# Mutating a nanobody against a Colwellia STAS/SEC14 domain-containing protein

The target is a STAS/SEC14 domain-containing protein from Colwellia.

Target sequence, possibly a single domain: MTIEHGDNTIILKENIIHITLKGSFNEYGAEEVSQKTSAIIKSLNQSKFLIFVDLSNLDGATPDAFNISNKFNEWLNGQNMVAKAIVITSQVIKSIDQQWVPSKAVQNIEYFDNEDDALVWLNKQI

Starting nanobody, numbered sequentially rather than by an antibody scheme: EVQLLESGGGEVQPGGSLRLSCAASGFALSDYRASWYRQAPGKQREWVSTILPDGIIAYAESVKGRFTISRDNAKNTLYLQMSSLRAEDTAVYYCAAGRPTTGGRRGTVALIPDYWGQGTLVTVKP

The two are predicted to dock like this:
Amino acid sequence: MTIEHGDNTIILKENIIHITLKGSFNEYGAEEVSQKTSAIIKSLNQSKFLIFVDLSNLDGATPDAFNISNKFNEWLNGQNMVAKAIVITSQVIKSIDQQWVPSKAVQNIEYFDNEDDALVWLNKQI
Amino acid sequence: EVQLLESGGGEVQPGGSLRLSCAASGFALSDYRASWYRQAPGKQREWVSTILPDGIIAYAESVKGRFTISRDNAKNTLYLQMSSLRAEDTAVYYCAAGRPTTGGRRGTVALIPDYWGQGTLVTVKP
């Protein structure tokens, strides 16, 4: 059986990539998220895009999963992302993510406690 | 007219140091997301480092601890101090500037910067 942990849903709706992560992630789960998301971004042929991330049901991740997330975000810093909105309700997970994924620090990111506010903000970034 | 002009590239031995400079004109660099990118022959352009108007800095993992980004607001100049250089650092280095996302202007808030210099070549000898 797979040792992948965590559930992901990653879909493109118009120019917004919607990412939902649930449960606890190991490095294999983080790699799958990165691969699926980068494939969608590459399919956009350098068109501008937005990312919406729902982390409200994320329970945590291993250090290796955070390191993979950081490498993905380094790559993302060279892509045509306009903005990223993150729904997150755990301040502990938010703090750990910021510490272990420092490549996000220079992105156009805003944090929200609900989806509606996140999507309103994202649509204003266009 | 907006301009970014890089200088300081050249040939260097492994383990050596170089300081790249990027003089900006036509805008205040301190109001912009200021970045270094690099492109090795045959490779995709990659993000190296960014400094934000508020002074937040991030680095790609491959250069962390060896490169230092800084900004001199009085001289309107961005710097990249490079040390412990390796063969894989050989690339054309680009200075770039993009506006922060909260400016209220339409469109170009992507991580890919609005303004680019012409680049300066750094060659680390084998």
């Amino acid at each position: 059986m797979t040792i992948e942990h965590g559930d992901n849903t990653i879909i493109l709706k118009e120019n917004i990539i919607h990412i939902t992560l649930k449960g606890s992630f190991n490095e294999y789960g983080a790699e799958e998220v990165s691969q699926k998301t980068s494939a969608i971004i590459k399919s956009l042929n350098q068109s501008k895009f937005l990312i919406f991330v729902d982390l409200s049901n994320l329970d945590g991740a291993t250090p290796d999963a955070f390191n993979i997330s950081n490498k993905f975000n380094e790559w993302l810093n060279g892509q045509n992302m306009v903005a990223k909105a993150i729904v997150i309700t755990s301040q502990v997970i938010k703090s750990i993510d910021q510490q272990w994924v420092p490549s996000k620090a220079v992105q156009n990111i805003e944090y929200f406690d609900n989806e509606d506010d996140a999507l309103v903000w994202l649509n204003k970034q266009i | 007219e907006v301009q970014l002009l890089e200088s300081g590239g050249g040939e260097v031995q492994p383990g050596g140091s170089l300081r790249l400079s990027c003089a900006a004109s036509g805008f205040a660099l301190s109001d912009y997301r200021a970045s270094w990118y690099r492109q090795a022959p045959g490779k995709q352009r990659e993000w190296v480092s960014t400094i934000l108007p508020d002074g937040i800095i991030a680095y790609a993992e491959s250069v962390k601890g060896r490169f230092t980004i800084s900004r001199d607001n009085a001289k309107n100049t961005l710097y990249l101090q490079m040390s412990s250089l390796r063969a894989e650092d050989t690339a054309v280095y680009y200075c770039a500037a993009g506006r922060p996302t909260t400016g209220g202007r339409r469109g170009t808030v992507a991580l890919i910067p609005d303004y680019w210099g012409q680049g300066t070549l750094v060659t680390v000898k084998p």

All structures and effects on binding here are computed, and none has been tested experimentally.

## Variant 1: I57V/L111N

With I57V/L111N, predicted binding is improved. In CDR3, Leu111 lies against target Asn77 and Gln107 and shares a backbone hydrogen bond with Met81, whereas the polar Asn111 simply rests on Met81. CDR2 residue 57 only grazes target Val106 in either form. Binder Ala60 gains contact with target Glu74, and binder Thr101 stops packing against target Asn108. Neither mutation can be credited separately, and both enter the parent sequence.

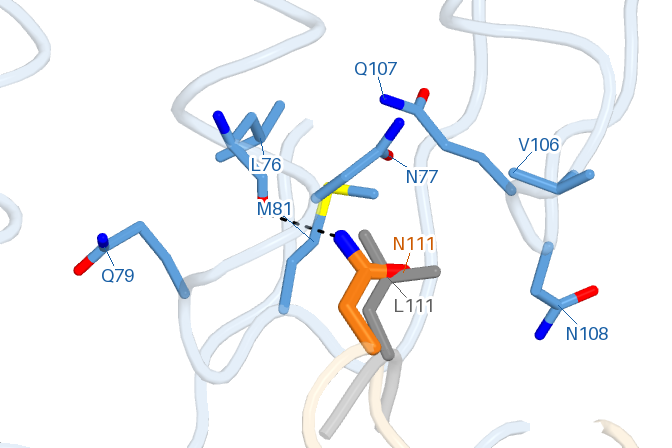
L111N near target Asn77, Met81 and Gln107, with the old side chain gray, the new one orange and target residues blue. Dashes in these pictures mark polar contacts in a single prediction; a bond that most other predictions lack is treated as absent in the text.

## Variant 2: T108R/A110S/N111L

T108R/A110S/N111L is expected to give a weaker binder. Within CDR3, Arg108 loses threonine's light touch on target Asn108, while Ser110 brushes target Val82 and Asn108, where alanine has no stable partner. Leu111 keeps target Met81 and regains Asn77 and Gln107. Broader contact at one position evidently does not guarantee a better design, and the parent sequence stands.

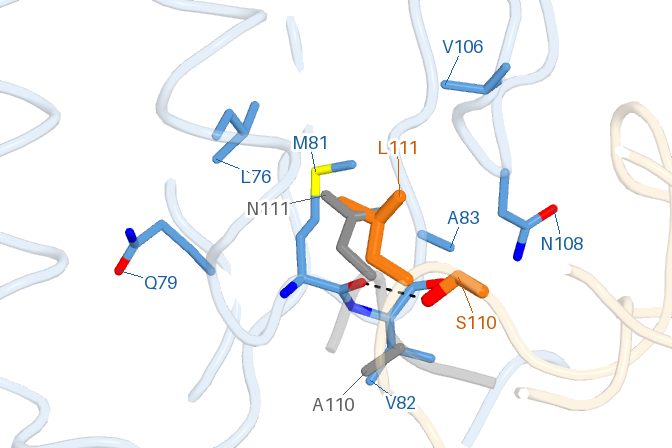
N111L and A110S near target Met81, Val82 and Asn108.

## Variant 3: I56L/I112T

Predicted binding is reduced by I56L/I112T. In CDR2, Leu56 settles against target Ala105, which isoleucine only skims. In CDR3, Thr112 retains contact with target Asn80 and adds hydrogen bonds to the backbone of Gln79 and Asn80. These apparent gains do not explain the result, although a new hydrogen bond must always repay the cost of displacing water. Neither mutation is kept.

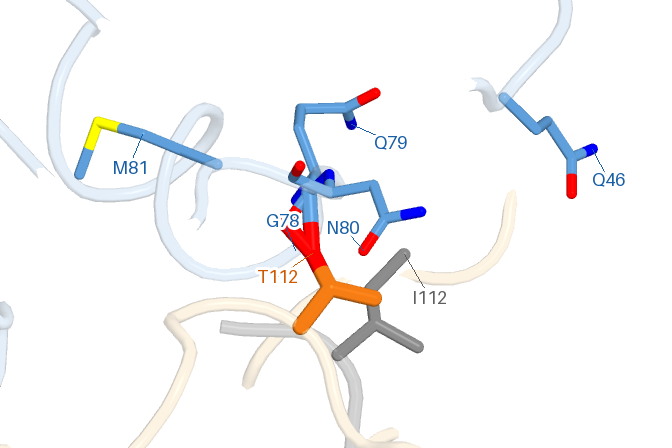
I112T beside target Gly78, Gln79 and Asn80.

## Variant 4: A110Q/N111I

A110Q/N111I is predicted to be severely damaging. In the parent sequence, Ala110 has no stable partner and Asn111 rests on target Met81. The variant cannot be placed reliably on the target, so its contacts are unknown. Extra bulk at 110 or a branched, nonpolar residue at 111 might disturb CDR3, and both are discarded.

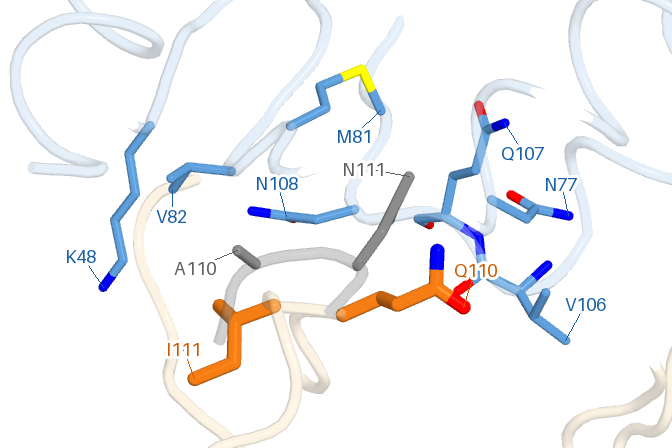
N111I and A110Q laid onto the parent's pose, near target Asn77, Met81 and Val82.

## Variant 5: I56D/R106K/T108S

I56D/R106K/T108S greatly reduces predicted binding and is dropped. The original residues look peripheral: binder Ile56 skims target Ala105 and Val106, binder Thr108 grazes target Asn108, and binder Arg106 has no lasting contact. Yet no trustworthy complex emerges. Placing a charged aspartate beside two nonpolar target residues is a plausible cause, though the two conservative CDR3 mutations may contribute.

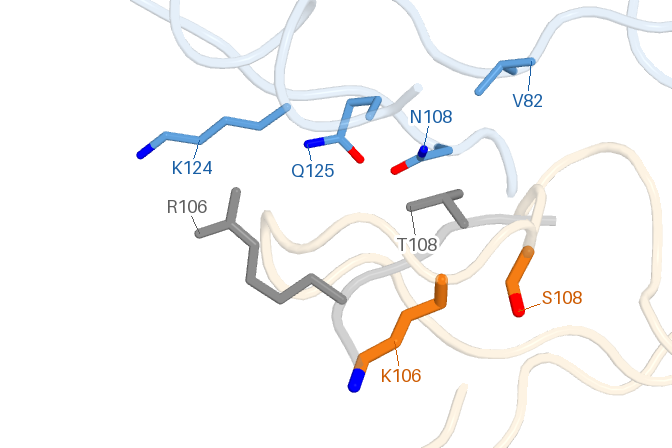
T108S and R106K with target Val82, Asn108, Lys124 and Gln125.

## Variant 6: T50F/V109K

A much weaker binder is expected from T50F/V109K. Before mutation, CDR2 Thr50 sits against target Val106, while CDR3 Val109 makes no consistent contact. Afterwards the binding orientation is uncertain. Phenylalanine may be too large for threonine's space, or lysine may bring an awkward charge into the loop. The parent sequence is retained.

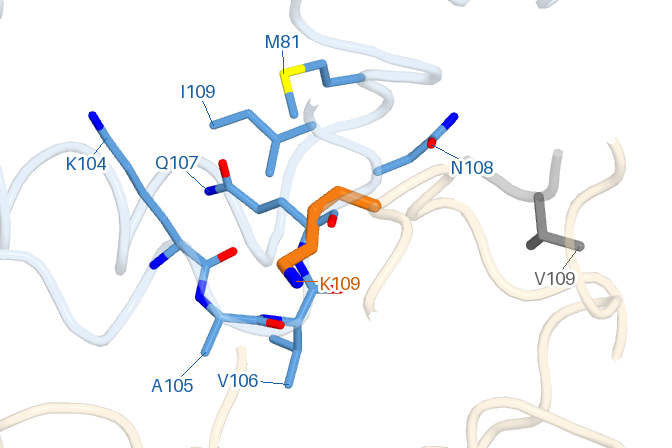
V109K superimposed on the parent's pose, with target Val106, Gln107 and Asn108.

## Variant 7: T50Q/I56V/N111Q

For T50Q/I56V/N111Q, predicted binding is sharply reduced. Binder Thr50 and Asn111, which meet target Val106 and Met81 respectively, both grow longer, while the lightly engaged Ile56 shrinks. There is no dependable model of the new contacts. Preserving polarity may be insufficient where side-chain length matters, and none of these mutations is carried forward.

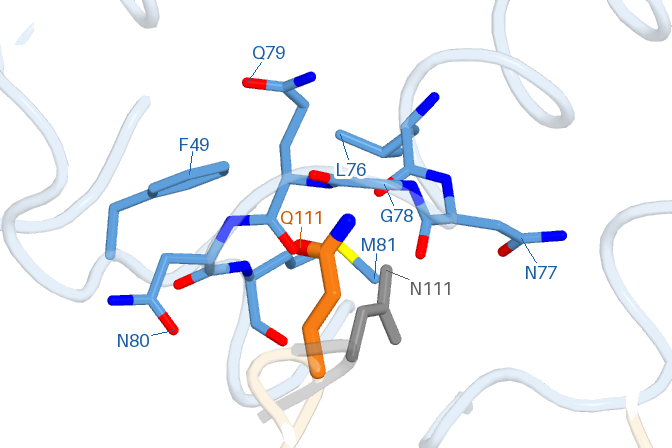
N111Q laid onto the parent's pose, among target Leu76, Asn77 and Met81.

## Variant 8: R33A/L52T/A58G

R33A/L52T/A58G probably reduces predicted binding. All three binder positions face target Val106. Ala33 in CDR1 loses arginine's hydrogen bond to its backbone. In CDR2, Thr52 preserves leucine's contact, but Gly58 hardly reaches the valine that Ala58 presses against. The nanobody also shifts on the target, suggesting that this cluster helps position it. The parent sequence stays.

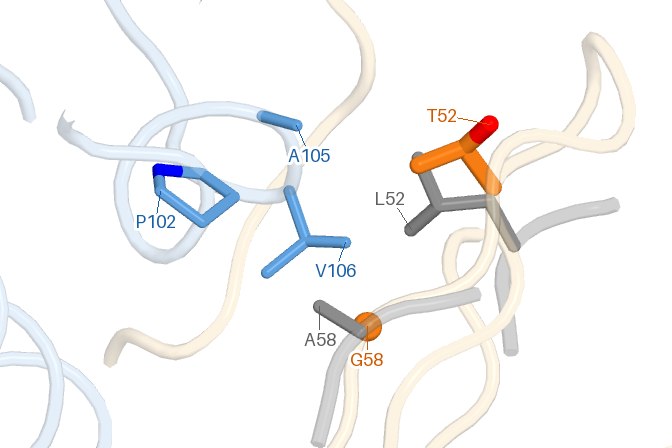
L52T and A58G near target Pro102, Ala105 and Val106.

## Variant 9: V57I/T102E/T108R

V57I/T102E/T108R is predicted to be advantageous. Restored Ile57 grazes target Val106 just as valine does, and CDR3 residue 102 has no stable partner before or after. Binder Arg108 reaches lightly along target Gln107, Asn108 and Ile109, where threonine brushes only Asn108. Such faint contacts do not settle the cause, and T108R also appears in variant 2, so its companions seem to matter. All three mutations join the parent sequence.

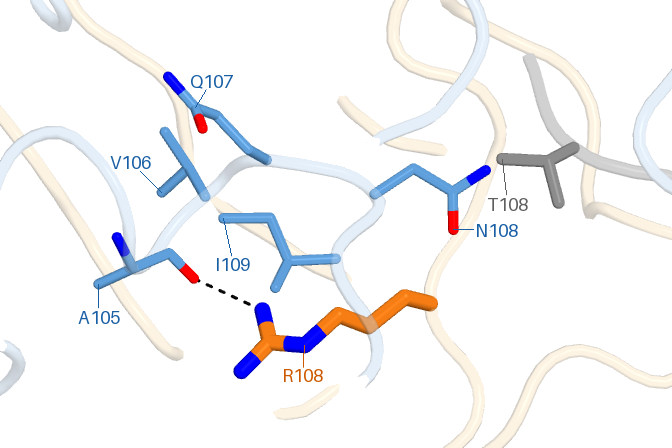
T108R beside target Gln107, Asn108 and Ile109, with the old binder laid onto the new pose.

## Variant 10: N111V

N111V alone is expected to make a far weaker binder. In the current parent sequence, Asn111 contacts target Met81, Gln107 and Asn108 and hydrogen-bonds to the Asn108 backbone. Valine instead lies against target Asn77, Gln79 and Met81, with a backbone hydrogen bond to Met81. Binder Arg108 gains packing against target Asn108, but the salt bridge from binder Arg105 to target Glu110 disappears.

This single mutation isolates the importance of position 111. A likely reason is that asparagine's short amide can satisfy target backbone groups, which a hydrocarbon side chain cannot. Asn111 is kept.

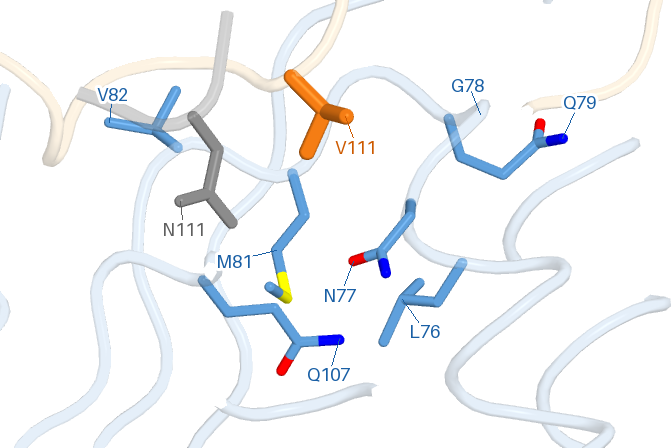
N111V among target Asn77, Gln79, Met81 and Gln107.

## Variant 11: R33Q/V109Y/I112G

R33Q/V109Y/I112G is predicted to be highly damaging. It replaces the arginine that bonds to the backbone of target Val106, enlarges a residue that skims target Asn108, and removes the side chain lying against target Lys48, Asn80, Met81 and Val82. No reliable bound arrangement results, perhaps because two anchors go at once. The variant is set aside.

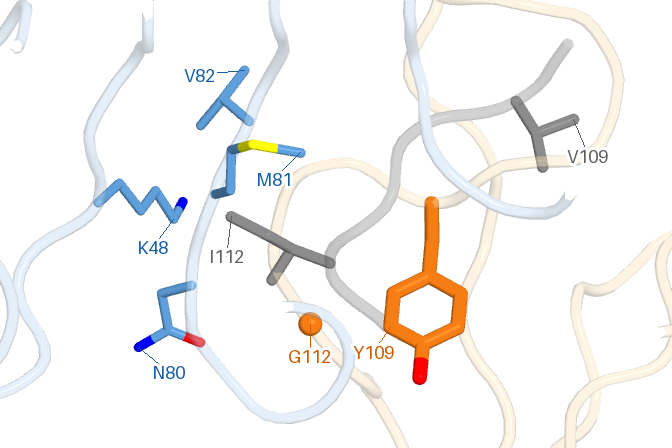
I112G and V109Y with target Lys48, Asn80, Met81 and Val82.

## Variant 12: T50M/I56V/R108F

Predicted binding falls steeply with T50M/I56V/R108F. In the parent sequence, Thr50 and Ile56 cover target Val106 and Ala105 respectively, and Arg108 runs lightly past target Gln107 to Ile109. The new contacts cannot be modeled with confidence. Methionine may fit poorly at 50, and phenylalanine lacks arginine's hydrogen-bond donors, but the effects cannot be separated. Nothing is carried forward.

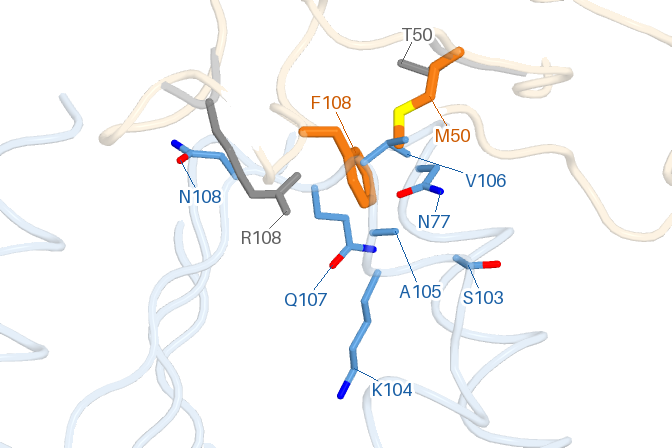
R108F and T50M placed on the parent's pose, near target Ala105, Val106, Gln107 and Asn108.

## Variant 13: V109A

V109A is expected to yield a stronger binder. The residue itself does little: valine grazes target Asn108, and alanine grazes Val82 and Asn108. Around it, binder Thr101 gains a hydrogen bond to target Gln125, while binder Arg108 and Ala110 settle against target Asn108 and Val82 respectively. In exchange, binder Asn111 loses its bond to the target Asn108 backbone, and binder Ile112 leaves target Lys48 and Met81.

Trimming the branched side chain seems to let CDR3 seat itself differently, so the benefit probably comes through other loop residues. Ala109 enters the parent sequence.

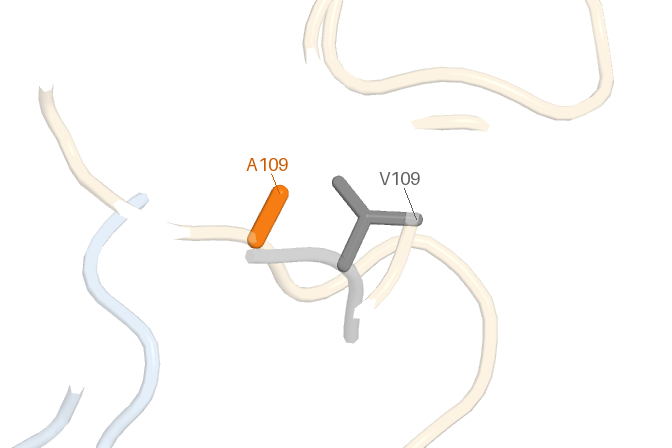
V109A, with no target residue close enough to be drawn.

## Variant 14: A110G

With A110G, predicted binding is reduced. Binder Ala110 rests on target Val82, whereas glycine only skims Met81, Val82 and Asn108. Binder Arg108 also loses a hydrogen bond to the target Ala105 backbone, and binder Ile112 trades target Gly78 and Gln79 for Lys48. Removing one methyl group probably costs both nonpolar contact and loop rigidity, so alanine remains.

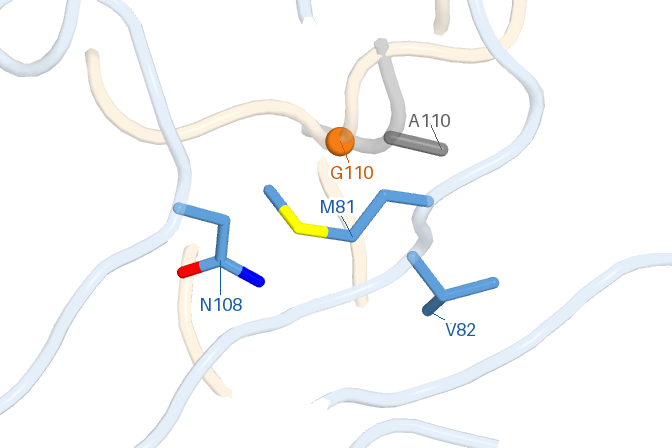
A110G beside target Met81, Val82 and Asn108.

## Variant 15: G103S/R105L/A110W

G103S/R105L/A110W is predicted to be very damaging. Trp110 still meets target Val82, but Ser103 loses glycine's backbone hydrogen bond to target Trp121, and Leu105 loses arginine's faint contact with target Ile109 and Glu110. Binder Thr101 releases target Gln125, and binder Asn111 releases target Leu76 and Asn77, although binder Ile112 gains target Lys48. The bulky tryptophan may displace the loop, or the loop may need glycine's flexibility. The parent sequence holds.

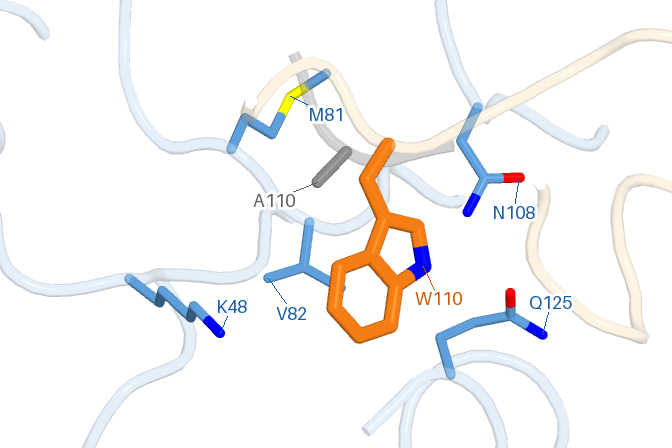
A110W near target Lys48, Met81, Val82 and Asn108.

## Variant 16: T50L/E102Q/G103Y

T50L/E102Q/G103Y is expected to produce a much weaker binder and is not adopted. Beforehand, binder Thr50 contacts target Val106, binder Glu102 brushes target Lys124 and Gln125, and the backbone of binder Gly103 bonds to target Trp121. The variant finds no convincing placement. Tyrosine may disfavor a backbone shape open to glycine, but the replacement of Thr50 is also suspect.

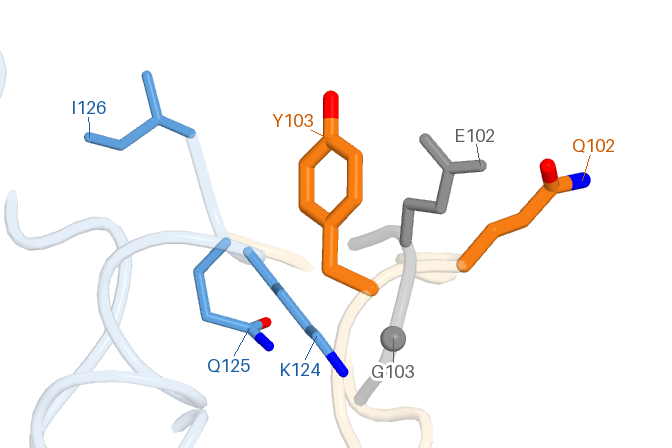
G103Y and E102Q near target Lys124, Gln125 and Ile126.

## Variant 17: T50V/R108S/A109H

Predicted binding is greatly reduced by T50V/R108S/A109H, leaving the parent sequence in place. Binder Arg108 lies against target Asn108 and bonds to the backbone of Ala105 and Gln107, a reach serine is unlikely to match. Histidine returns bulk to the lightly contacting position 109, and valine mimics Thr50's shape beside target Val106 but lacks its hydroxyl. Any of these could matter, and the modeled complex is too uncertain to tell.

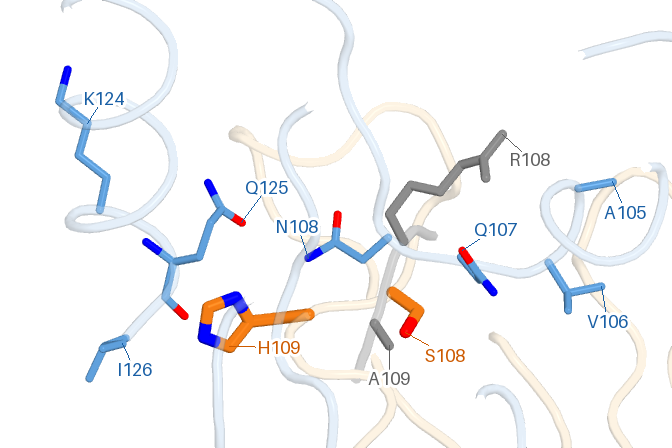
R108S and A109H with target Ala105, Gln107 and Asn108.

## The resulting design and what the target wants

The best design is variant 13, which carries T102E/T108R/V109A/L111N relative to the start. Its predicted binding is greatly improved over the starting nanobody, and its interface is modeled with confidence.

Final sequence: EVQLLESGGGEVQPGGSLRLSCAASGFALSDYRASWYRQAPGKQREWVSTILPDGIIAYAESVKGRFTISRDNAKNTLYLQMSSLRAEDTAVYYCAAGRPTEGGRRGRAANIPDYWGQGTLVTVKP

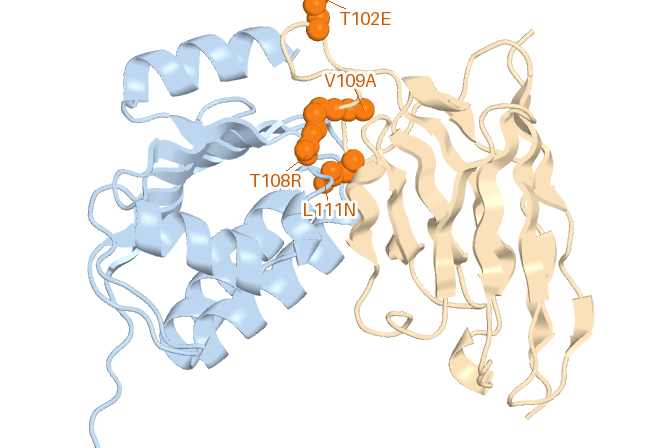
The whole final complex, with the target pale blue, the binder pale orange and side chains that differ from the start as orange spheres.

The predictions favor a close-fitting cluster around target Ala105 and Val106. Binder Thr50, Leu52 and Ala58 surround the valine, Ile56 covers the alanine, and the long Arg33 bonds to the valine's backbone. Nearby, framework Trp47, Ala60 and the Glu61 backbone engage target Glu74, with Trp47 also covering target Asn77. Every variant replacing Thr50 fares far worse, although each carries other mutations too.

In CDR3, the models favor polar residues that reach the target backbone. Binder Asn111, the best-supported choice, bonds to target Leu76 and, through its own backbone, to Met81. Binder Arg108 reaches target Ala105 and Gln107. Between them, small alanines suit positions 109 and 110, while nonpolar Ile112 lies along target Gly78 to Asn80. Binder Thr101 adds hydrogen bonds to target Asn108 and Gln125, and binder Gly103 adds one to target Trp121.

Single mutations argue against valine at binder positions 109 and 111 and glycine at 110. With less certainty, the combined variants argue against replacing Arg33, Thr50, Gly103 or Ile112, putting a negative charge at 56, or adding bulk at 109 and 110. Overall, the predictions favor preserving the cluster around target Val106 and pairing it with a CDR3 whose small residues let their polar neighbors reach the target backbone.